User: The target is an AMP-binding protein from Bacillota, possibly just one domain of it, and the binder is a nanobody.

Target: MVDIFEEQVRKNPNNIAVIYEKERLTYRELNEKANILAQKLRGMGIKPDDFVAIAAQKSLEMVIGILGVIKAGGAYVPIDPKYPQERILYILSDCKPKSFINI

Starting nanobody: QVQLVESGGGLVQAGGSLRLSCAASRSDSNIVRMGWYRQAPGKQRELVADIYIGRPPDYADSVKGRFTIARDNAKNTAYLQMNSLKPEDTAVYYCNAWSIYGSIKTLWGQGTQVTVSS

The predicted pose of the binder on its target:
């Protein structure tokens, strides 16, 4: 998945990759934001296939988060901060992620 | 606002034991995970042990069989029993918790020094 995305960045860097409401990112912009997040995650010491919980309110930030986790070699667990607290508790305790990021 | 209070660090000879404690300041804080990290001089902070509410604990390979994490959910307190200490265990140890009270937060303690002499 990451290889296919990075190929698109090389071929079509200025094409629009994601749109959410009035916000857009090109492939280059999305790649840059995801790389920054991946570097942060590697600095936190995540290991291959670690679960990383991602809290993001907007779909655009969730896409950045997912790509960042995949680029760092981890597995993502998406969390909507608007879920009832009991649901968030259940998801986290069931998946047992090793890292947690807010976006 | 929830805060983490750590205690129990100090100086100990190799082969010795220490017990670290970490208490969350509120009993109703919805703490889903508590854990311990350590940071030695010149190294990155690393996860030592963690425990999710209602689940068995997990350990870094470097401490398995020597360290035990336990949690008292009624007190929102985590304990790290450290046995058979080695000089390589020398670090600042940080308590960490994940709270879902009000908002989703990662909480850190101030750190406690553990020094293991040869």
């Amino acid at each position: 998945m990451v290889d296919i995305f990075e190929e698109q960045v090389r071929k079509n860097p200025n094409n629009i990759a994601v749109i959410y409401e009035k916000e857009r990112l090109t492939y280059r912009e999305l790649n840059e934001k995801a790389n920054i997040l991946a570097q942060k995650l590697r600095g936190m010491g995540i290991k291959p296939d670690d679960f990383v919980a991602i809290a993001a309110q907007k779909s655009l930030e969730m896409v950045i988060g997912i790509l960042g986790v995949i680029k760092a070699g981890g597995a993502y667990v998406p969390i909507d901060p608007k879920y009832p607290q009991e649901r968030i508790l259940y998801i986290l305790s069931d998946c047992k992620p090793k890292s947690f990021i807010n976006i | 606002q929830v805060q983490l209070v750590e205690s129990g660090g100090g100086l100990v000879q190799a082969g010795g034991s220490l017990r670290l404690s970490c208490a969350a300041s509120r009993s109703d804080s919805n703490i889903v995970r508590m854990g311990w990290y350590r940071q030695a001089p010149g190294k990155q902070r690393e996860l030592v042990a963690d425990i999710y509410i209602g689940r068995p604990p997990d350990y870094a390979d470097s401490v398995k069989g020597r360290f035990t994490i336990a949690r008292d959910n009624a007190k929102n307190t985590a304990y790290l029993q450290m046995n058979s200490l080695k000089p390589e265990d020398t670090a600042v140890y940080y308590c960490n918790a994940w709270s879902i009270y009000g908002s989703i937060k990662t909480l850190w303690g101030q750190g406690t020094q553990v020094t293991v002499s040869s």

Where is the site?

Expert: It spans a helical stretch from Gln85 to Asp94, a loop from Lys96 to Lys98, and a strand carrying Ser99, Phe100 and Asn102. All structures and outcomes here are predictions, so real binding may differ.

Numbering is sequential along each chain. Mutated residues are always the nanobody's, and the residues they touch are the target's. Each design is built on the best so far, called the reference, and compared with it.

User: What about valine 32 to alanine, tyrosine 52 to phenylalanine and threonine 106 to glutamate?

Expert: Val32 touches Leu89 and Leu92, and Thr106 grazes Phe100. Tyr52 rests against Leu92, Ser93, Lys96 and Pro97, hydrogen bonding to Pro97's backbone.

Predicted binding is stronger, and this becomes the reference. Phe52 keeps the ring's contacts without the hydrogen bond, Ala32 touches only Leu92, and Glu106 settles against Phe100. The hydroxyl seems dispensable, though no single mutation can take the credit.

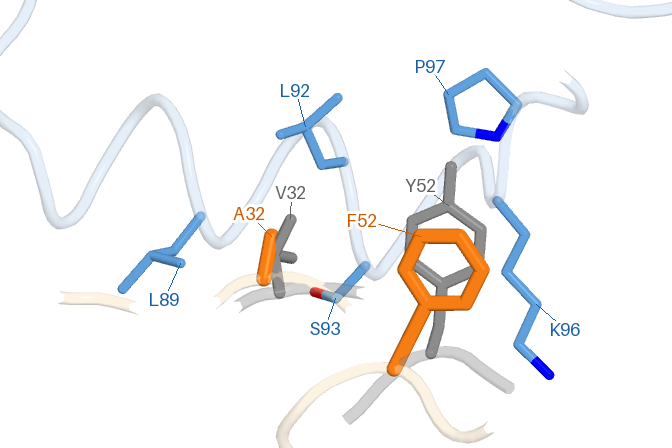
Tyrosine 52 to phenylalanine and valine 32 to alanine, with old side chains gray, new ones orange, and target residues including Leu92 and Pro97 blue. Here and below, any dashes link polar atoms that lie close in one sampled model; the discussion ignores those that don't recur across predictions.

User: And phenylalanine 52 to serine, proline 56 to aspartate and isoleucine 100 to valine?

Expert: Phe52 spans helix and loop, Pro56 brushes Lys96, and Ile100 meets Gln85, Ile88 and Leu89. The design is far less likely to bind, by the model. Asp56 gains a salt bridge to Lys96 while the nanobody's Asp58 loses its own. Val100 keeps the same partners, but Ser52 only grazes Ser93, making the missing ring a likely cause.

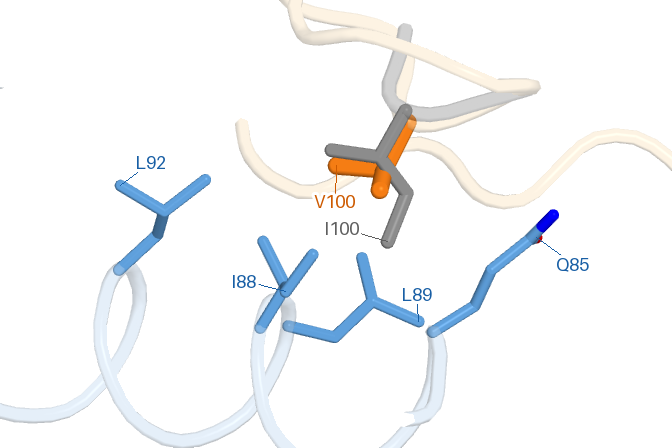
Isoleucine 100 to valine beside target Gln85, Ile88 and Leu89.

User: Alanine 32 to methionine, arginine 55 to asparagine and isoleucine 104 to histidine?

Expert: Ala32 touches Leu92, Arg55 lies against Ser93 and Lys96, and Ile104 contacts Ile79, Ile88 and Phe100. This is computed to be highly unfavorable. No reliable pose emerges, so crowding at 32 or polarity at 104 is only a guess.

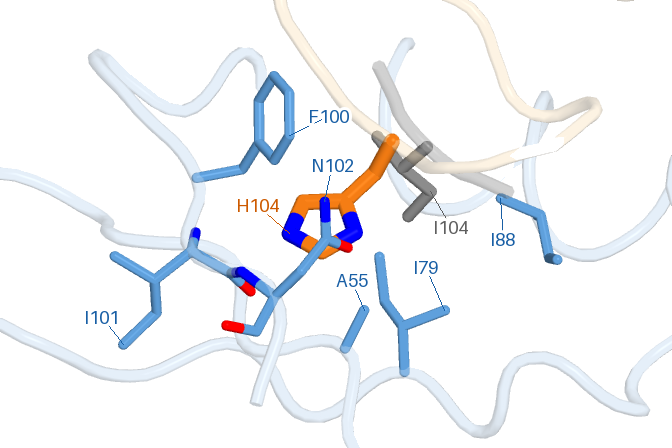
Isoleucine 104 to histidine, overlaid on the reference pose near target Ile79, Ile88 and Phe100.

User: How about isoleucine 31 to leucine, tyrosine 101 to lysine and lysine 105 to aspartate?

Expert: The old residues skim Leu89, Gln85 and Phe100, respectively. Predicted binding is essentially unchanged, and the reference stays. The replacements also make only glancing contact, which probably explains why even a charge reversal is tolerated.

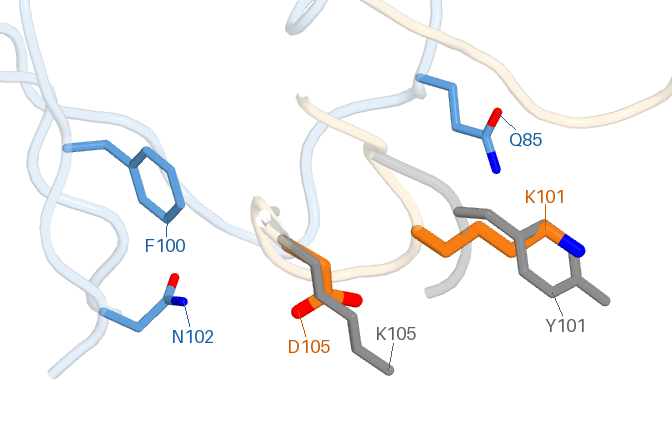
Lysine 105 to aspartate and tyrosine 101 to lysine, with target Gln85, Phe100 and Asn102.

User: Asparagine 30 to leucine, tyrosine 101 to leucine and isoleucine 104 to tryptophan?

Expert: Asn30 hydrogen bonds to Gln85 and touches Leu89, Tyr101 skims Gln85, and Ile104 sits in the hydrophobic patch around Ile88. Predicted binding is much weaker. Trp104 reaches additional residues, including Ala55 and Leu92, while Leu101 stays peripheral and Leu30 touches Gln85 without the hydrogen bond. That loss, or tryptophan's bulk, may outweigh the wider contact.

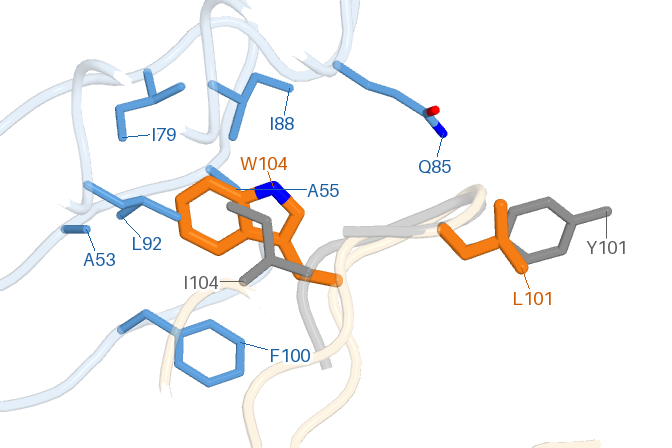
Isoleucine 104 to tryptophan and tyrosine 101 to leucine, with target Ala55, Gln85, Ile88 and Phe100.

User: Serine 29 to isoleucine, isoleucine 100 to leucine and isoleucine 104 to leucine?

Expert: Ser29 has no lasting contact, Ile100 lies on the helix, and Ile104 meets Ile79, Ile88 and Phe100. By the model, this design is more likely to bind, and it becomes the reference.

Leu100 keeps the helix contacts and adds a backbone hydrogen bond to Gln85. Leu104 trades Ile79 and Ile88 for Leu92, retaining Phe100 and a backbone bond to Asn102. Ile29 stays unengaged, so leucine's different branching may fit better, though neither leucine is tested alone.

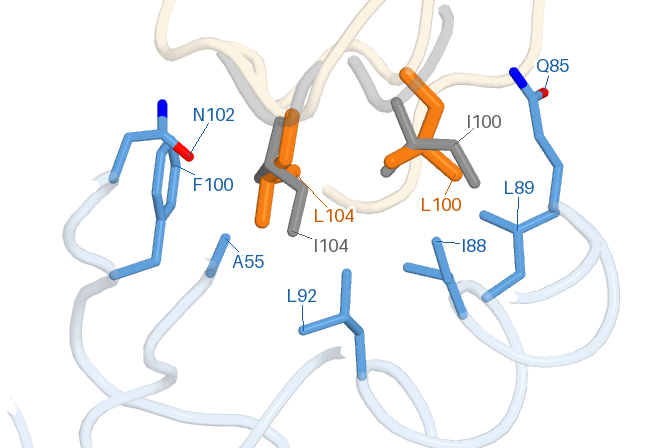
Isoleucines 100 and 104 to leucine, with target Gln85, Leu92 and Phe100.

User: What of isoleucine 31 to threonine, phenylalanine 52 to isoleucine and leucine 104 to arginine?

Expert: Ile31 grazes Leu89, while Phe52 and Leu104 both press on Leu92. The combination is computed to be very unfavorable, with no dependable placement on the target. Removing a ring and putting charge into a hydrophobic patch are both plausible causes.

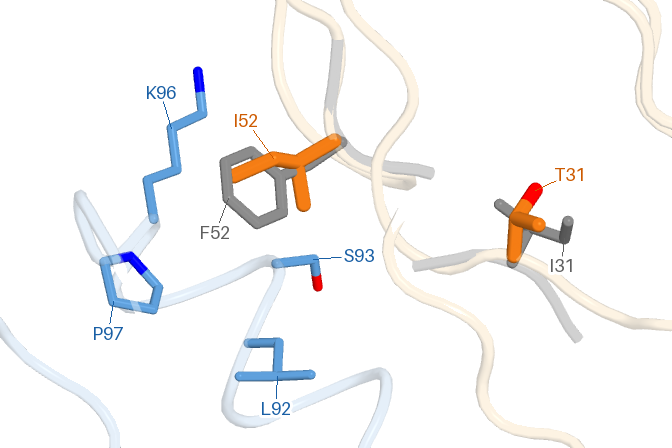
Phenylalanine 52 to isoleucine and isoleucine 31 to threonine, overlaid on the reference pose near target Leu92 and Pro97.

User: Proline 56 to isoleucine, aspartate 58 to arginine and leucine 100 to valine?

Expert: Pro56's backbone and Asp58's carboxylate both hold Lys96, and Leu100 covers Gln85, Ile88 and Leu89. Binding is far less likely, by the model. The pose is too uncertain to read, but Arg58 could repel the lysine that aspartate attracts.

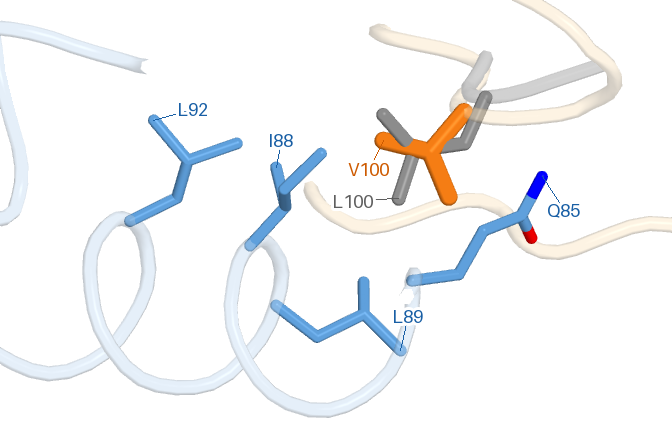
Leucine 100 to valine, overlaid on the reference pose beside target Gln85, Ile88 and Leu89.

User: Phenylalanine 52 to aspartate, isoleucine 53 to leucine and leucine 104 to glutamine?

Expert: Phe52's partners include Leu92 and Pro97, Ile53 skims Leu89 and Ser93, and Leu104 touches Leu92 and Phe100. Predicted binding is far weaker, and no convincing complex forms. Polar groups at 52 and 104 would presumably pay to shed water against these greasy surfaces.

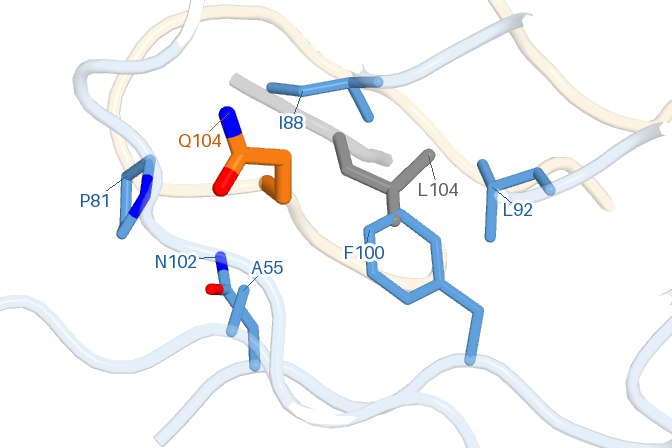
Leucine 104 to glutamine among target Ile88, Leu92 and Phe100.

User: And aspartate 58 to glutamine, tryptophan 98 to phenylalanine and lysine 105 to leucine?

Expert: Asp58 pairs with Lys96, Trp98 lies along the target from Pro97 to Phe100, and Lys105 grazes Phe100. The change is computed to be unfavorable. Gln58 loses the salt bridge, Phe98 misses target Lys98, and Leu105 remains marginal. The nanobody's Arg33 and Tyr37 gain hydrogen bonds to Lys98's backbone, apparently too little to offset the lost charge and smaller ring.

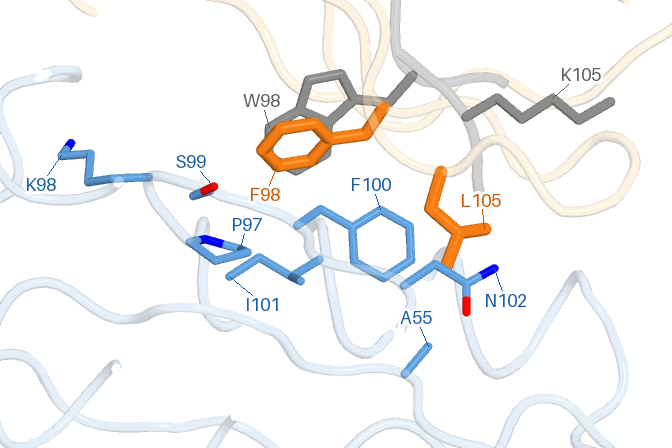
Tryptophan 98 to phenylalanine and lysine 105 to leucine, along target Pro97 to Asn102.

User: Arginine 55 to glutamate, tryptophan 98 to tyrosine and leucine 104 to isoleucine?

Expert: Arg55 bonds to Ser93's backbone and pairs with Asp94, Trp98 covers loop and strand, and Leu104 touches Leu92 and Phe100. Predicted binding is weaker. Glu55 pairs with Lys96, which loses its bonds to the nanobody's Pro56 and Asp58. Tyr98 hydrogen bonds to the backbone of Pro97 and Ser99 but covers less, and Ile104 shifts toward Ile79, Pro81 and Ile88. The new polar contacts may not repay those lost.

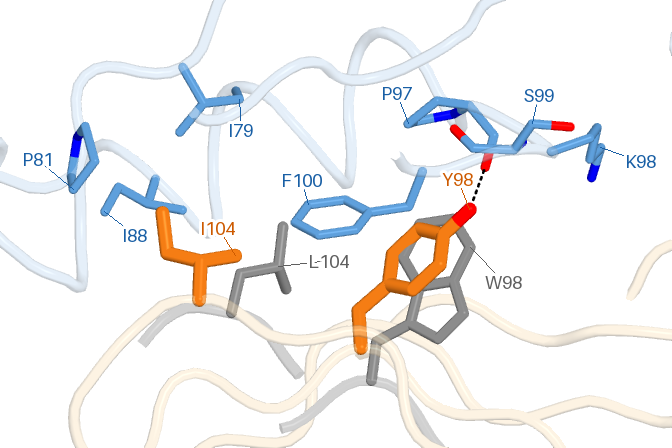
Tryptophan 98 to tyrosine and leucine 104 to isoleucine, with target Ile88, Pro97, Ser99 and Phe100.

User: Alanine 32 to leucine, phenylalanine 52 to asparagine and tryptophan 98 to methionine?

Expert: Ala32 touches Leu92, and both aromatic rings meet Pro97. The model makes this design much less likely to bind and gives it no trustworthy pose. Losing both rings probably removes much of the surface that holds the target's loop.

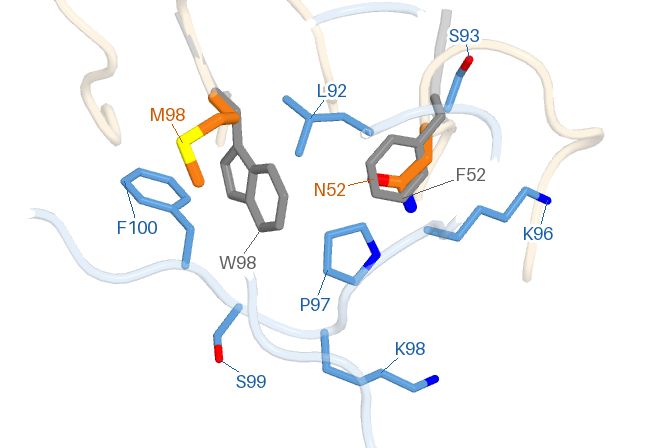
Phenylalanine 52 to asparagine and tryptophan 98 to methionine, overlaid on the reference pose around target Leu92, Pro97 and Phe100.

User: How about alanine 32 to leucine, arginine 55 to proline and leucine 104 to phenylalanine?

Expert: Ala32 and Leu104 share Leu92, while Arg55 engages Ser93, Asp94 and Lys96. This is computed to be strongly unfavorable, leaving the contacts unresolved. Larger residues may crowd Leu92, and proline removes a charge and could distort the nanobody's loop.

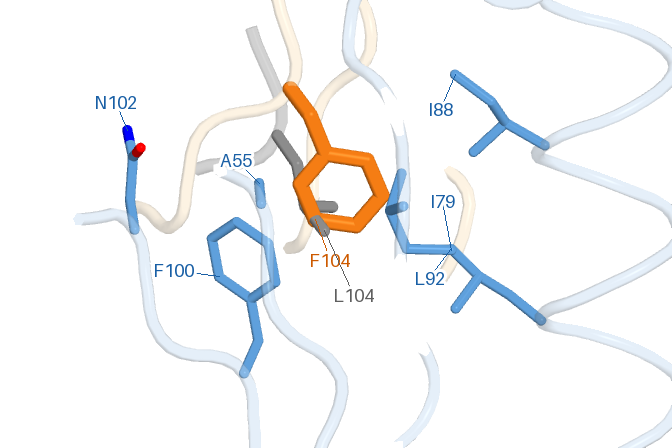
Leucine 104 to phenylalanine near target Ile88, Leu92 and Phe100.

User: Tryptophan 98 to isoleucine, leucine 104 to threonine and lysine 105 to aspartate?

Expert: Trp98 spans Pro97 to Phe100, Leu104 meets Leu92 and Phe100, and Lys105 is peripheral. Predicted binding is much weaker. The side chains of Ile98 and Thr104 reach only Phe100. New hydrogen bonds, including one from Asp105 to Asn102, seem unable to replace the lost packing.

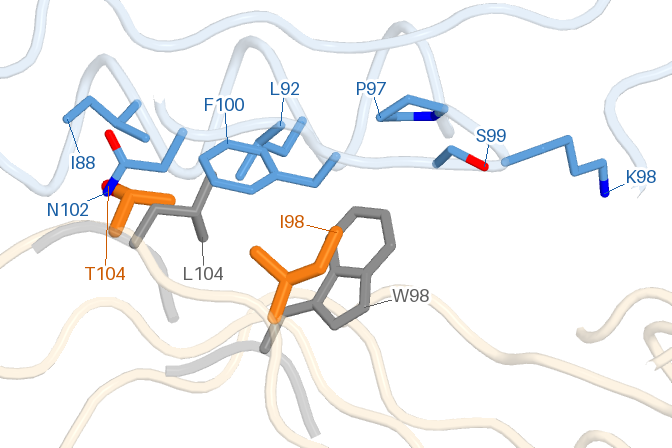
Tryptophan 98 to isoleucine and leucine 104 to threonine, with target Leu92, Pro97 and Phe100.

User: Aspartate 58 to tryptophan, leucine 100 to threonine and lysine 105 to tyrosine?

Expert: Asp58 pairs with Lys96, Leu100 covers Gln85, Ile88 and Leu89, and Lys105 skims Phe100. By the model, binding is far less likely. Trp58 finds no stable partner, Thr100 keeps only Ile88, and Tyr105 hardly engages. Loosening the hold on both Lys96 and the helix probably explains it.

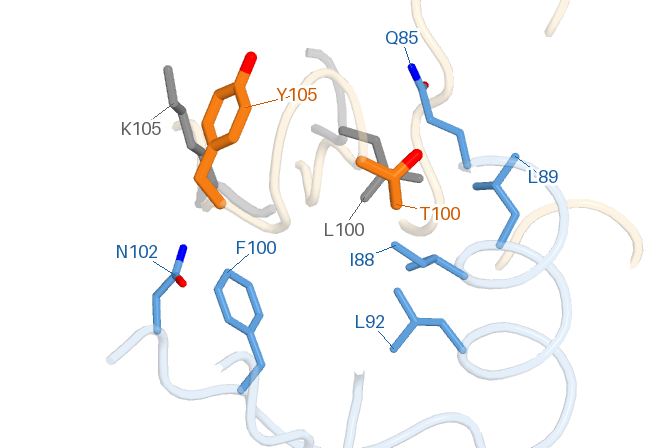
Leucine 100 to threonine and lysine 105 to tyrosine, with target Gln85, Ile88 and Phe100.

User: Proline 56 to serine, tryptophan 98 to tyrosine and leucine 104 to threonine?

Expert: Pro56's backbone bonds to Lys96, Trp98 lies along loop and strand, and Leu104 contacts Leu92, Phe100 and Asn102. The design is computed to be unfavorable. Ser56 only brushes Lys96, and Thr104 loses steady contact. Tyr98 keeps much of the packing and hydrogen bonds to the backbone from Pro97 to Ser99, which may cushion the loss.

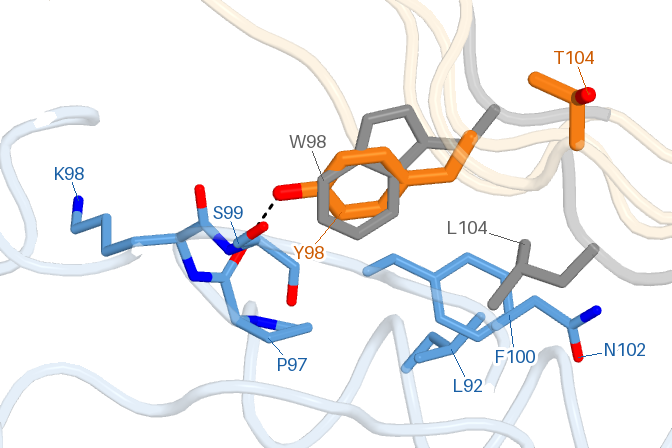
Tryptophan 98 to tyrosine and leucine 104 to threonine, with target Leu92 and Pro97 to Phe100.

User: Which design is best overall?

Expert: It combines serine 29 to isoleucine, valine 32 to alanine, tyrosine 52 to phenylalanine, isoleucines 100 and 104 to leucine, and threonine 106 to glutamate. Its predicted binding is far stronger than the starting nanobody's, with moderate confidence in the interface.

Its sequence: QVQLVESGGGLVQAGGSLRLSCAASRSDINIARMGWYRQAPGKQRELVADIFIGRPPDYADSVKGRFTIARDNAKNTAYLQMNSLKPEDTAVYYCNAWSLYGSLKELWGQGTQVTVSS

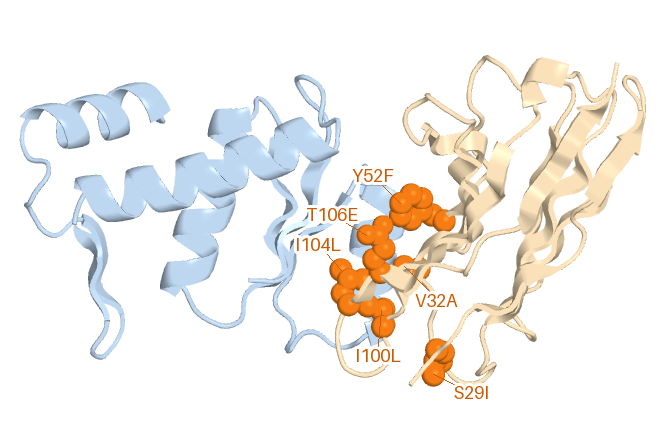
The final complex, with the target pale blue, the nanobody pale orange and side chains that differ from the start as orange spheres.

User: What does this target want from a binder?

Expert: Because the mutations come in groups, each preference is an inference. The predictions favor a hydrophobic center: the nanobody's Phe52 against Leu92 and Pro97, Trp98 along the loop and strand, Leu100 on the helix, and Leu104 against Leu92 and Phe100, with a small residue at 32.

Around that center, they favor keeping the nanobody's polar contacts: Asn30 with target Gln85, Arg55 with Ser93 and Asp94, and Asp58 and Pro56's backbone with Lys96. Nanobody positions 31, 101 and 105 appear more forgiving.

The predictions disfavor designs that remove the ring at 52, shrink 98 or 100, enlarge 32, give up the charges at 55 or 58, or put polar or aromatic side chains at 104, even when new contacts appear.